Minibinder design against cyclic pyranopterin monophosphate synthase

A lysine, charged at its tip and hydrocarbon along its stem, stood out on one helix of this bacterial cyclic pyranopterin monophosphate synthase. Beside it lay nonpolar helical side chains and neighbouring strands. Nothing was tested for binding: every structure and outcome here came from computational prediction.

Target sequence: MEGAGKPGNGESGAPGEVRGAGAARMVEVGGKAATLRRAVARGMVRMDRACLKAVAEGRVPKGDVLAVARVGGILAAKAVPHLIPLAHPIALTGLEMDLWVDEGEGAVQVEARVQTTDRTGVEMEALTAVSVACLTVYDMCKALDPAMVVDRVRLVEKSGGKSGLYRRLGEAPGETP

Starting binder, 71 residues: QYRLRFSNYAAAKIASDGTITVQTVIDVIRALLREVSRQEREEDLDEEERRSLRRSRRTLEALLRYYEARL

Backbone model:
């Protein structure tokens, strides 16, 4: 059984035949099993130094940028079926979002890690969470730096599908310089 | 190098039909406030981390009051 996805499991929607635990070569009945699926996406919002310092020190007038952007990203991951026309509704079993100030890149960095057990992956949930978190950072900070750029929104890792593990070259834990 | 992390929020298992209601927003904010409280109890926080958690709490509580008023 492959990697990440939603817990789901021994629930069978397939009436008819029961298969024993040791029947590895038996024909799968009732269609394909959902698998554990994971996806990691990252992105950033590049901004000038004064704006980045204001974010780091909590001096943005609208409130704590990272906290608000996390709310926006989590909501976006839940809203994907309404935003991405061909996306299936997916019951998420895990969603984590990290946002941090990266002085070396001159940016607020964003990462989303999403998990489910389903017949389809969660890369769009991860990408959409990152994208909307970045837009929320932009919205919170635009009075300070109207020239900000949302940049490098990208899938970093995906696992649990028939295609196996995808991992973007050059991405590692702790990508900050 | 300056890094503040808010990690480890895990969504409860829920069906994602995509509908976002005022209650959905409230539930997310409350889950994040629970995570802030959990992190505030960690032993190895430095002062910058503590300030960041306090800022997050204040903002999340203000948002919570805003959305609760709309129920």
């Amino acid at each position: 059984m492959e990697g990440a996805g939603k817990p789901g499991n021994g629930e069978s929607g397939a009436p008819g035949e029961v298969r024993g635990a040791g029947a590895a070569r038996m024909v799968e009945v009732g269609g394909k099993a959902a698998t554990l699926r994971r996806a990691v996406a990252r992105g950033m919002v590049r901004m000038d130094r004064a704006c980045l310092k204001a974010v780091a020190e909590g001096r943005v007038p609208k409130g704590d940028v990272l906290a608000v952007a996390r709310v926006g990203g989590i909501l976006a991951a839940k809203a994907v079926p309404h935003l991405i026309p061909l996306a299936h509704p997916i019951a998420l079993t895990g969603l984590e979002m990290d946002l941090w100030v990266d002085e070396g890149e001159g940016a607020v960095q964003v990462e989303a890690r999403v998990q489910t057990t389903d017949r389809t992956g969660v890369e769009m949930e991860a990408l959409t969470a990152v994208s909307v978190a970045c837009l929320t950072v932009y919205d919170m900070c635009k009075a300070l730096d109207p020239a900000m750029v949302v940049d490098r929104v990208r899938l970093v890792e995906k696992s649990g599908g028939k295609s196996g593990l995808y991992r973007r070259l050059g991405e590692a834990p702790g990508e900050t310089p | 190098q300056y890094r503040l992390r808010f990690s480890n929020y895990a969504a409860a298992k829920i069906a994602s039909d995509g509908t976002i209601t005022v209650q959905t927003v409230i539930d997310v904010i409350r889950a994040l406030l629970r995570e802030v409280s959990r992190q505030e109890r960690e032993e190895d926080l430095d002062e910058e981390e503590r300030r960041s958690l306090r800022r997050s709490r204040r903002t999340l509580e203000a948002l919570l009051r805003y959305y609760e008023a709309r129920l």

The binder's long N-terminal loop ran from the target's strands to its K78 and H82. Its first helix lay against target R70, V71, I74 and L75, and its second reached target D64 and A67. Mutations always refer to the binder. Each variant was built on, and compared with, the current lead, initially the starting design.

1. S7A, I14L and L32D came first. S7 had no consistent partner, I14 rested on target K78, and L32 on target R70, V71 and I74. Predicted affinity was essentially unchanged, and the starting design stayed. D32 formed a salt bridge with R70, L14's backbone hydrogen-bonded to K78, and A7 grazed target R70 and E96. These gains may have offset the lost leucine packing.

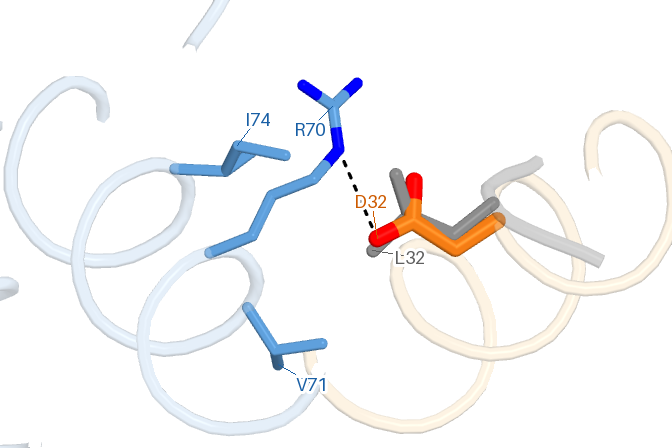
L32D beside target R70, V71 and I74, with the old side chain gray, the new one orange and target residues blue. Only one of the repeated predictions is pictured each time, with dashes for its possible hydrogen bonds; some don't hold up in repeat predictions, and the text doesn't count them.

2. R5N, I14V and G18T replaced an arginine near the like-charged target R113, the isoleucine on target K78, and a glycine whose backbone bonded to target H82. The variant was predicted to bind far more weakly. The binder moved, and N5 and V14 had no lasting contacts, though T18 kept the H82 bond and touched target P89. Any relief of charge repulsion was apparently outweighed.

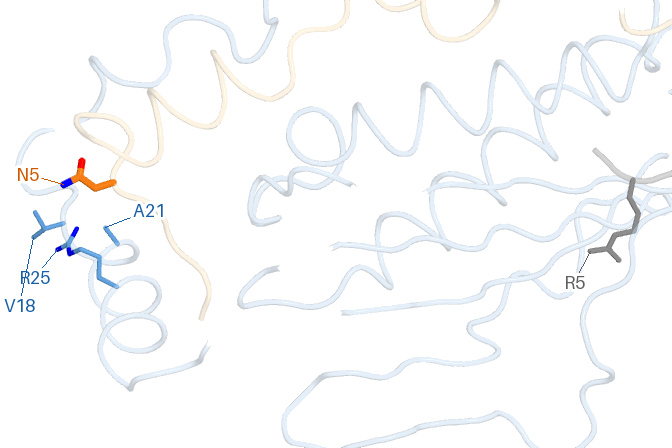
R5N with target V18, A21 and R25, the old binder overlaid on the new pose.

3. N8P accompanied I14L. N8 had only brushed target E96, while I14 lay on target K78. By the model, this variant was much less likely to bind, and it could not be placed reliably. Since I14L was tolerated in variant 1, suspicion fell on proline, which restricts the backbone and cannot donate a hydrogen bond.

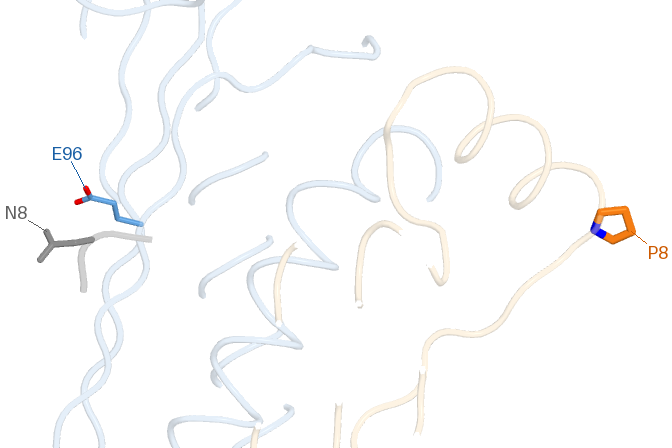
N8P near target E96, the variant overlaid on the earlier design's pose.

4. N8F, A12P and A15F altered three loop residues: N8 grazed target E96, A12 grazed target L92, and A15 had no partner. Predicted affinity increased, making this the current lead. F8 lay against target I74, and F15 against I74, K78, L92 and L95, while P12 made no stable contact. The backbones of binder F8 and F6 paired with those of target L95 and M97. The rings probably covered nonpolar surface between helix and strand, anchoring the loop along the strand's edge, though no mutation was tested alone.

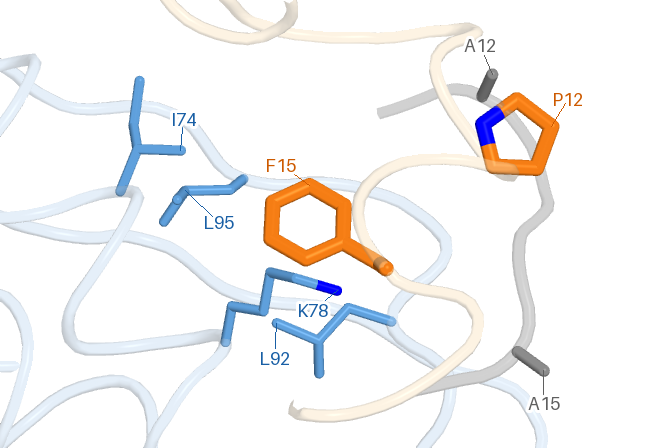
A15F and A12P with target I74, K78, L92 and L95, the old binder overlaid on the new pose.

5. R3Y, R5N and S56R were combined. R3 had formed salt bridges with target D98 and E175 and leaned on W100; R5 touched target D98, and S56 hydrogen-bonded to target D64. The mutations were predicted to diminish binding sharply. No dependable pose emerged, so the cause was uncertain, but removing two arginines from an acidic stretch was a plausible one.

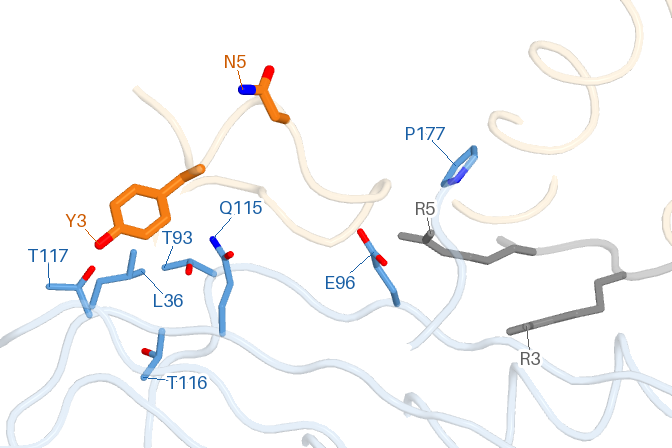
R3Y and R5N with target L36, T93, E96, Q115, T116, T117 and P177, the variant overlaid on the earlier design's pose.

6. D17V and R55L exchanged charged residues for nonpolar ones. D17 had held target K78 by a salt bridge and a backbone hydrogen bond, and R55 lay against target G58 and D64. Predicted affinity decreased steeply. L55 kept the same neighbours, but V17 turned to target P89 and A91, and binder F15, G18 and T19 lost contacts with K78 or H82. The aspartate may have been organizing this part of the loop.

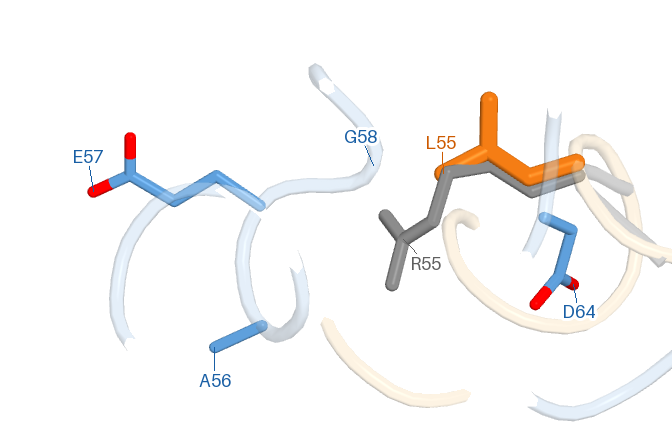
R55L with target A56, E57, G58 and D64.

7. F8D, P12A and F15L changed the ring on target I74, a proline without contacts, and the ring among target I74, K78, L92 and L95. The model made this variant less likely to bind. D8 found no partner, A12 skimmed L92, and L15 touched L92, G94 and L95. The binder repositioned, and F6 lost its pairing with target M97. Aspartate likely suited the nonpolar patch poorly, and leucine no longer reached the helix.

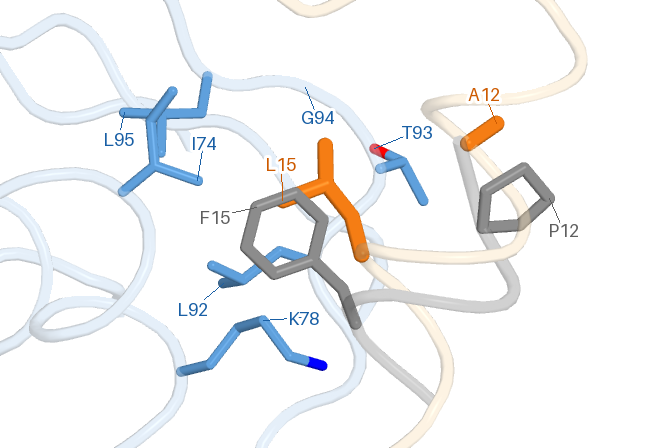
F15L and P12A with target I74, K78, L92, T93, G94 and L95.

8. F8P, Y9W and F15M replaced the same two phenylalanines, including the one backbone-paired with target L95, and a tyrosine then without a partner. Binding was predicted to be weaker. P8 merely brushed target E96, W9 stayed unengaged, and M15 touched target A91 and bonded to K78 through its backbone. The pairings with target L95 and M97 both vanished, consistent with proline interrupting a strand.

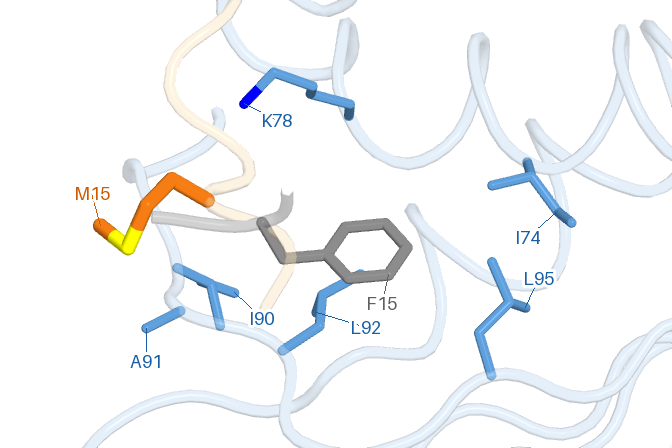
F15M with target I74, K78, I90, A91, L92 and L95.

9. L4Q, F6W and D17P followed. L4's backbone bonded to target R70, F6 rested on R70 and paired with target M97, and D17 held target K78. Together they were predicted to diminish binding. Q4 and W6 preserved their predecessors' contacts, whereas P17 settled against target P81, P89, I90 and A91, and binder F15 left I74 and K78. The new packing apparently did not repay the loosened grip on the lysine.

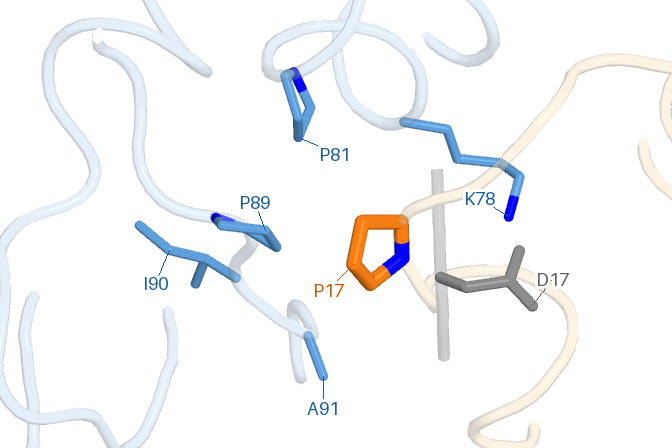
D17P with target K78, P81, P89, I90 and A91.

10. S7A and I14L returned as a pair. In the current lead, S7 touched target E96 and I14's backbone bonded to target K78. The variant was predicted to bind more tightly and became the current lead. A7 stayed on E96, and L14 added side-chain packing against K78. Binder F15 exchanged target I74 for A77 and A91, and T19 bonded to target H82, although R3 lost its bridge to target E175. Leucine may fit the lysine's stem better, but the two mutations' shares were not separated.

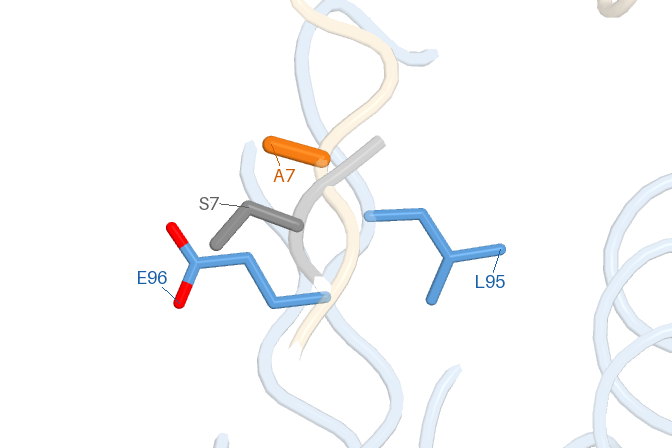
S7A with target L95 and E96.

11. T19V, I20V and L71A were made together. T19's backbone bonded to target K78 and H82, I20 touched target L75 and K78, and binder L71 had no contact. Predicted affinity decreased. V19 lost the H82 bond, V20 no longer reached L75, and binder F8 lost its pairing with target L95. Changes around K78 may have carried along the loop.

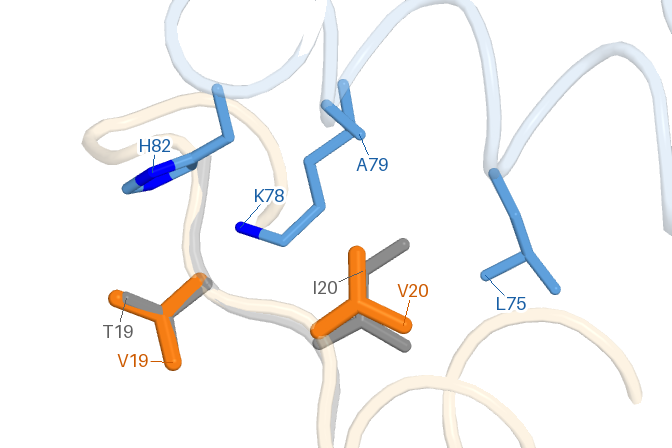
I20V and T19V with target L75, K78, A79 and H82.

12. Q1G and Y9F trimmed a glutamine that grazed target V101 and a tyrosine that now lay on target G94 and hydrogen-bonded to E96. This variant was less likely to bind, by the model. G1 touched nothing consistently, and F9 only skimmed target G94 and L95. The missing hydroxyl was a likely reason, as phenylalanine's ring cannot donate a conventional hydrogen bond to the glutamate.

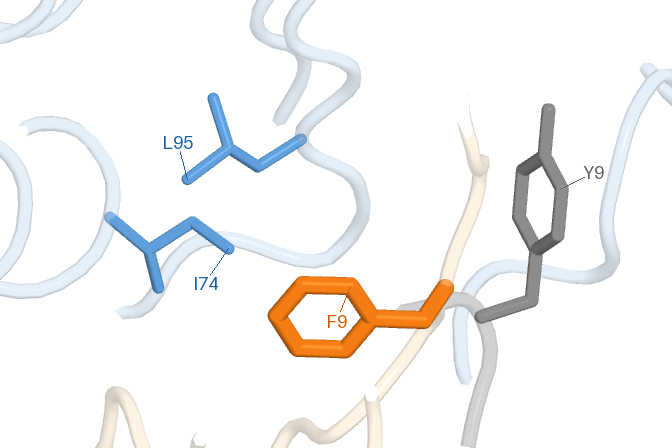
Y9F with target I74 and L95, the old binder overlaid on the new pose.

13. S16A and T19V each removed a hydroxyl. S16 had no regular partner, while T19's backbone bonded to target K78 and H82. A large decrease in affinity was predicted, with no trustworthy placement of the binder. The contacts did not explain so large an effect; the hydroxyls may have helped shape the loop.

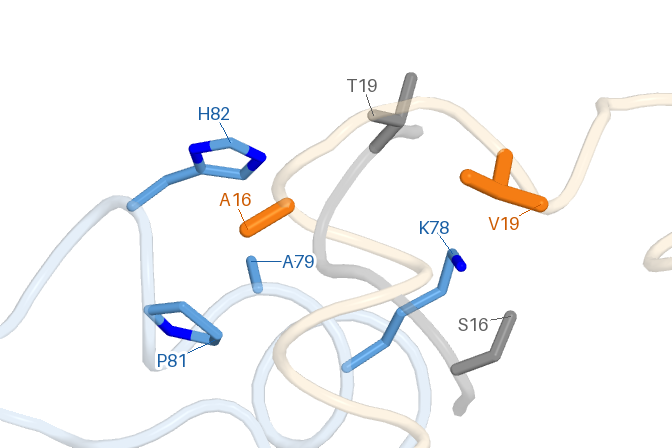
T19V and S16A with target K78, A79, P81 and H82, the variant overlaid on the earlier design's pose.

14. A11G, T19V and S56E involved light contacts from A11 to target L92 and from S56 to target D64 and A67, plus T19's bonds to target K78 and H82. The variant was predicted to bind more weakly. E56 gained a salt bridge with target R70, but G11 disengaged, V19 kept neither bond, and binder Y9 lost its bond to target E96. Valine at 19 again coincided with a setback, suggesting that threonine helped position the backbone.

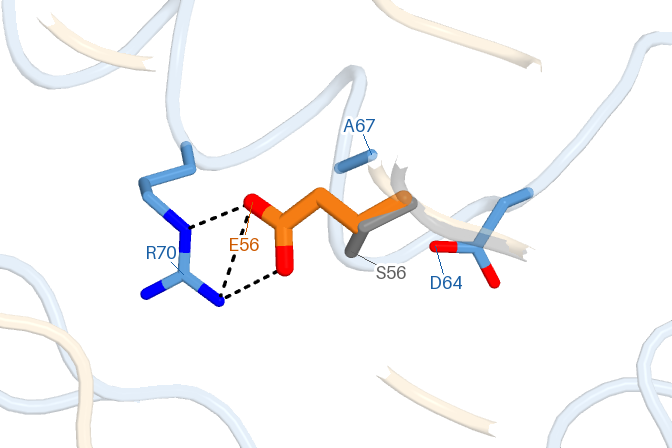
S56E with target D64, A67 and R70.

15. F8L, F15R and L32T changed nonpolar residues: F8 on target I74, F15 on A77, K78, A91 and L92, and L32 on R70, V71 and I74. Predicted affinity decreased greatly. L8 just grazed target L95 and E96, R15 had only a backbone bond to K78, and T32 touched only V71. Binder D17 also lost its salt bridge. Reduced nonpolar cover and a positive charge beside K78 probably both contributed.

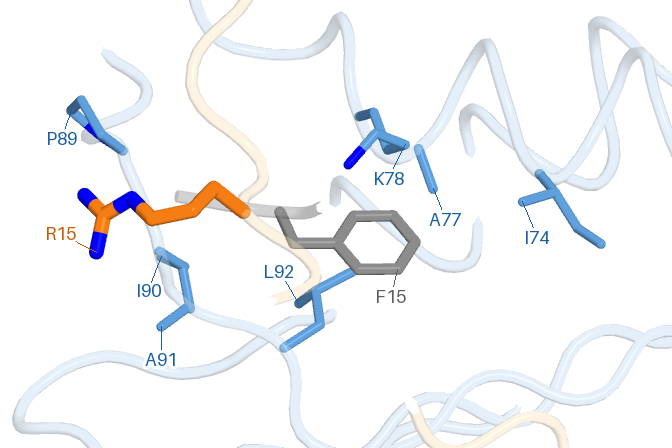
F15R with target I74, A77, K78, P89, I90, A91 and L92.

16. T24D, E35A and E43P lay beyond the long loop. Only T24 had contacted the target, at K78. The mutations were predicted to diminish binding. D24 added a salt bridge to K78, and A35 and P43 remained without partners, while binder F15 lost target A77 and R3 lost packing against target D98. The contacts gave no clear explanation, but an extra ion pair was not enough.

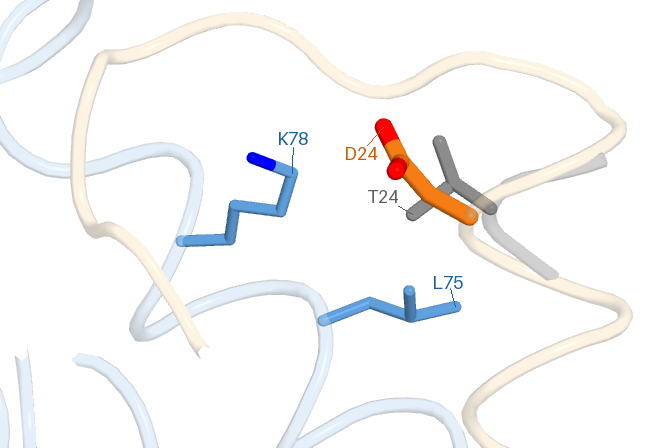
T24D with target L75 and K78.

17. Q1L, F8Y and D17Y replaced the glutamine near target V101, the phenylalanine engaging target I74 and L95, and the aspartate on target K78. By the model, binding became far less likely. The binder sat differently, with L1 brushing target V101 and E103. Y8 kept I74 but lost the L95 pairing, and Y17 went to target P89 and I90. Like valine and proline, tyrosine at 17 abandoned the lysine, a probable part of the cost.

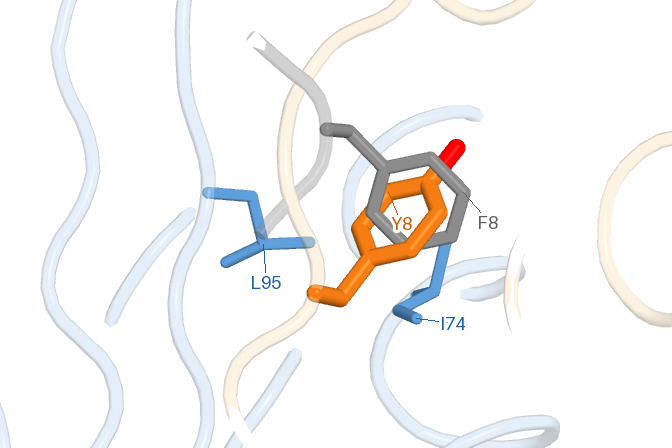
F8Y with target I74 and L95, the old binder overlaid on the new pose.

18. F15Y, D17Q and L60F altered the ring against target A77, K78, A91 and L92, the aspartate bridging to K78, and a leucine on target A67. Much weaker binding was predicted, and the model found no convincing pose. A hydroxyl in a nonpolar niche, a lost charge or crowding at A67 could each have contributed.

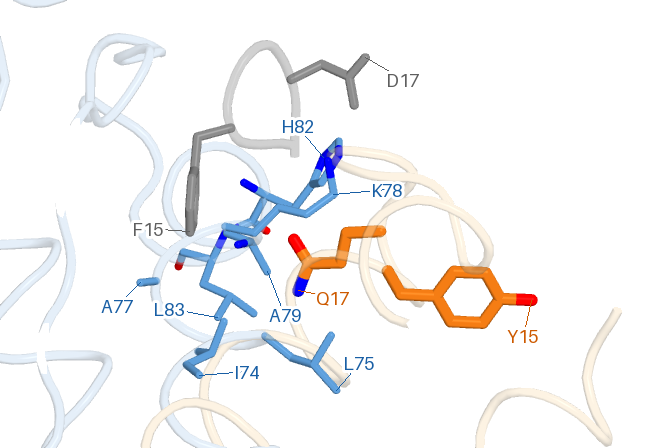
F15Y and D17Q with target I74, L75, A77, K78, A79, H82 and L83, the variant overlaid on the earlier design's pose.

Variant 10 was the best design overall, carrying S7A, N8F, A12P, I14L and A15F. It was predicted to bind far more tightly than the starting design, with a confidently modelled interface.

Final binder: QYRLRFAFYAAPKLFSDGTITVQTVIDVIRALLREVSRQEREEDLDEEERRSLRRSRRTLEALLRYYEARL

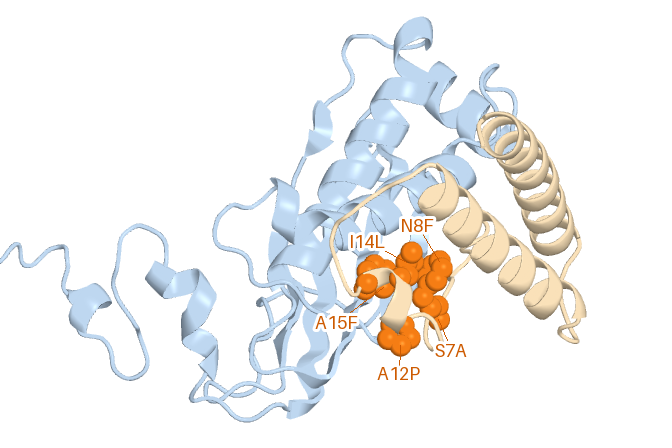
The final complex, with the target pale blue, the binder pale orange and side chains that differ from the start as orange spheres.

The predictions favored a binder that surrounded target K78 and paired with the neighbouring strand. Around the lysine, that meant binder L14, F15 and I20 for packing, D17 for a salt bridge, and backbone bonds from G18 and T19 to target H82. Along the strand, the backbones of binder F6 and F8 paired with target M97 and L95, with F8's ring on target I74. Binder Y9 offered a hydrogen bond to target E96, and R3 and R5 supplied positive charge for target D98 and E96. Nonpolar binder V25, V28, I29 and L32 covered target V71, I74 and L75, while R55 and T59 engaged target D64.

The predictions argued against replacing either phenylalanine at 8 and 15, neutralizing D17, or putting asparagine at 5 or valine at 19. New salt bridges from binder positions 24, 32 and 56 came with no net predicted gain. Because mutations were always made in groups, these preferences remained inferences, strongest where they recurred.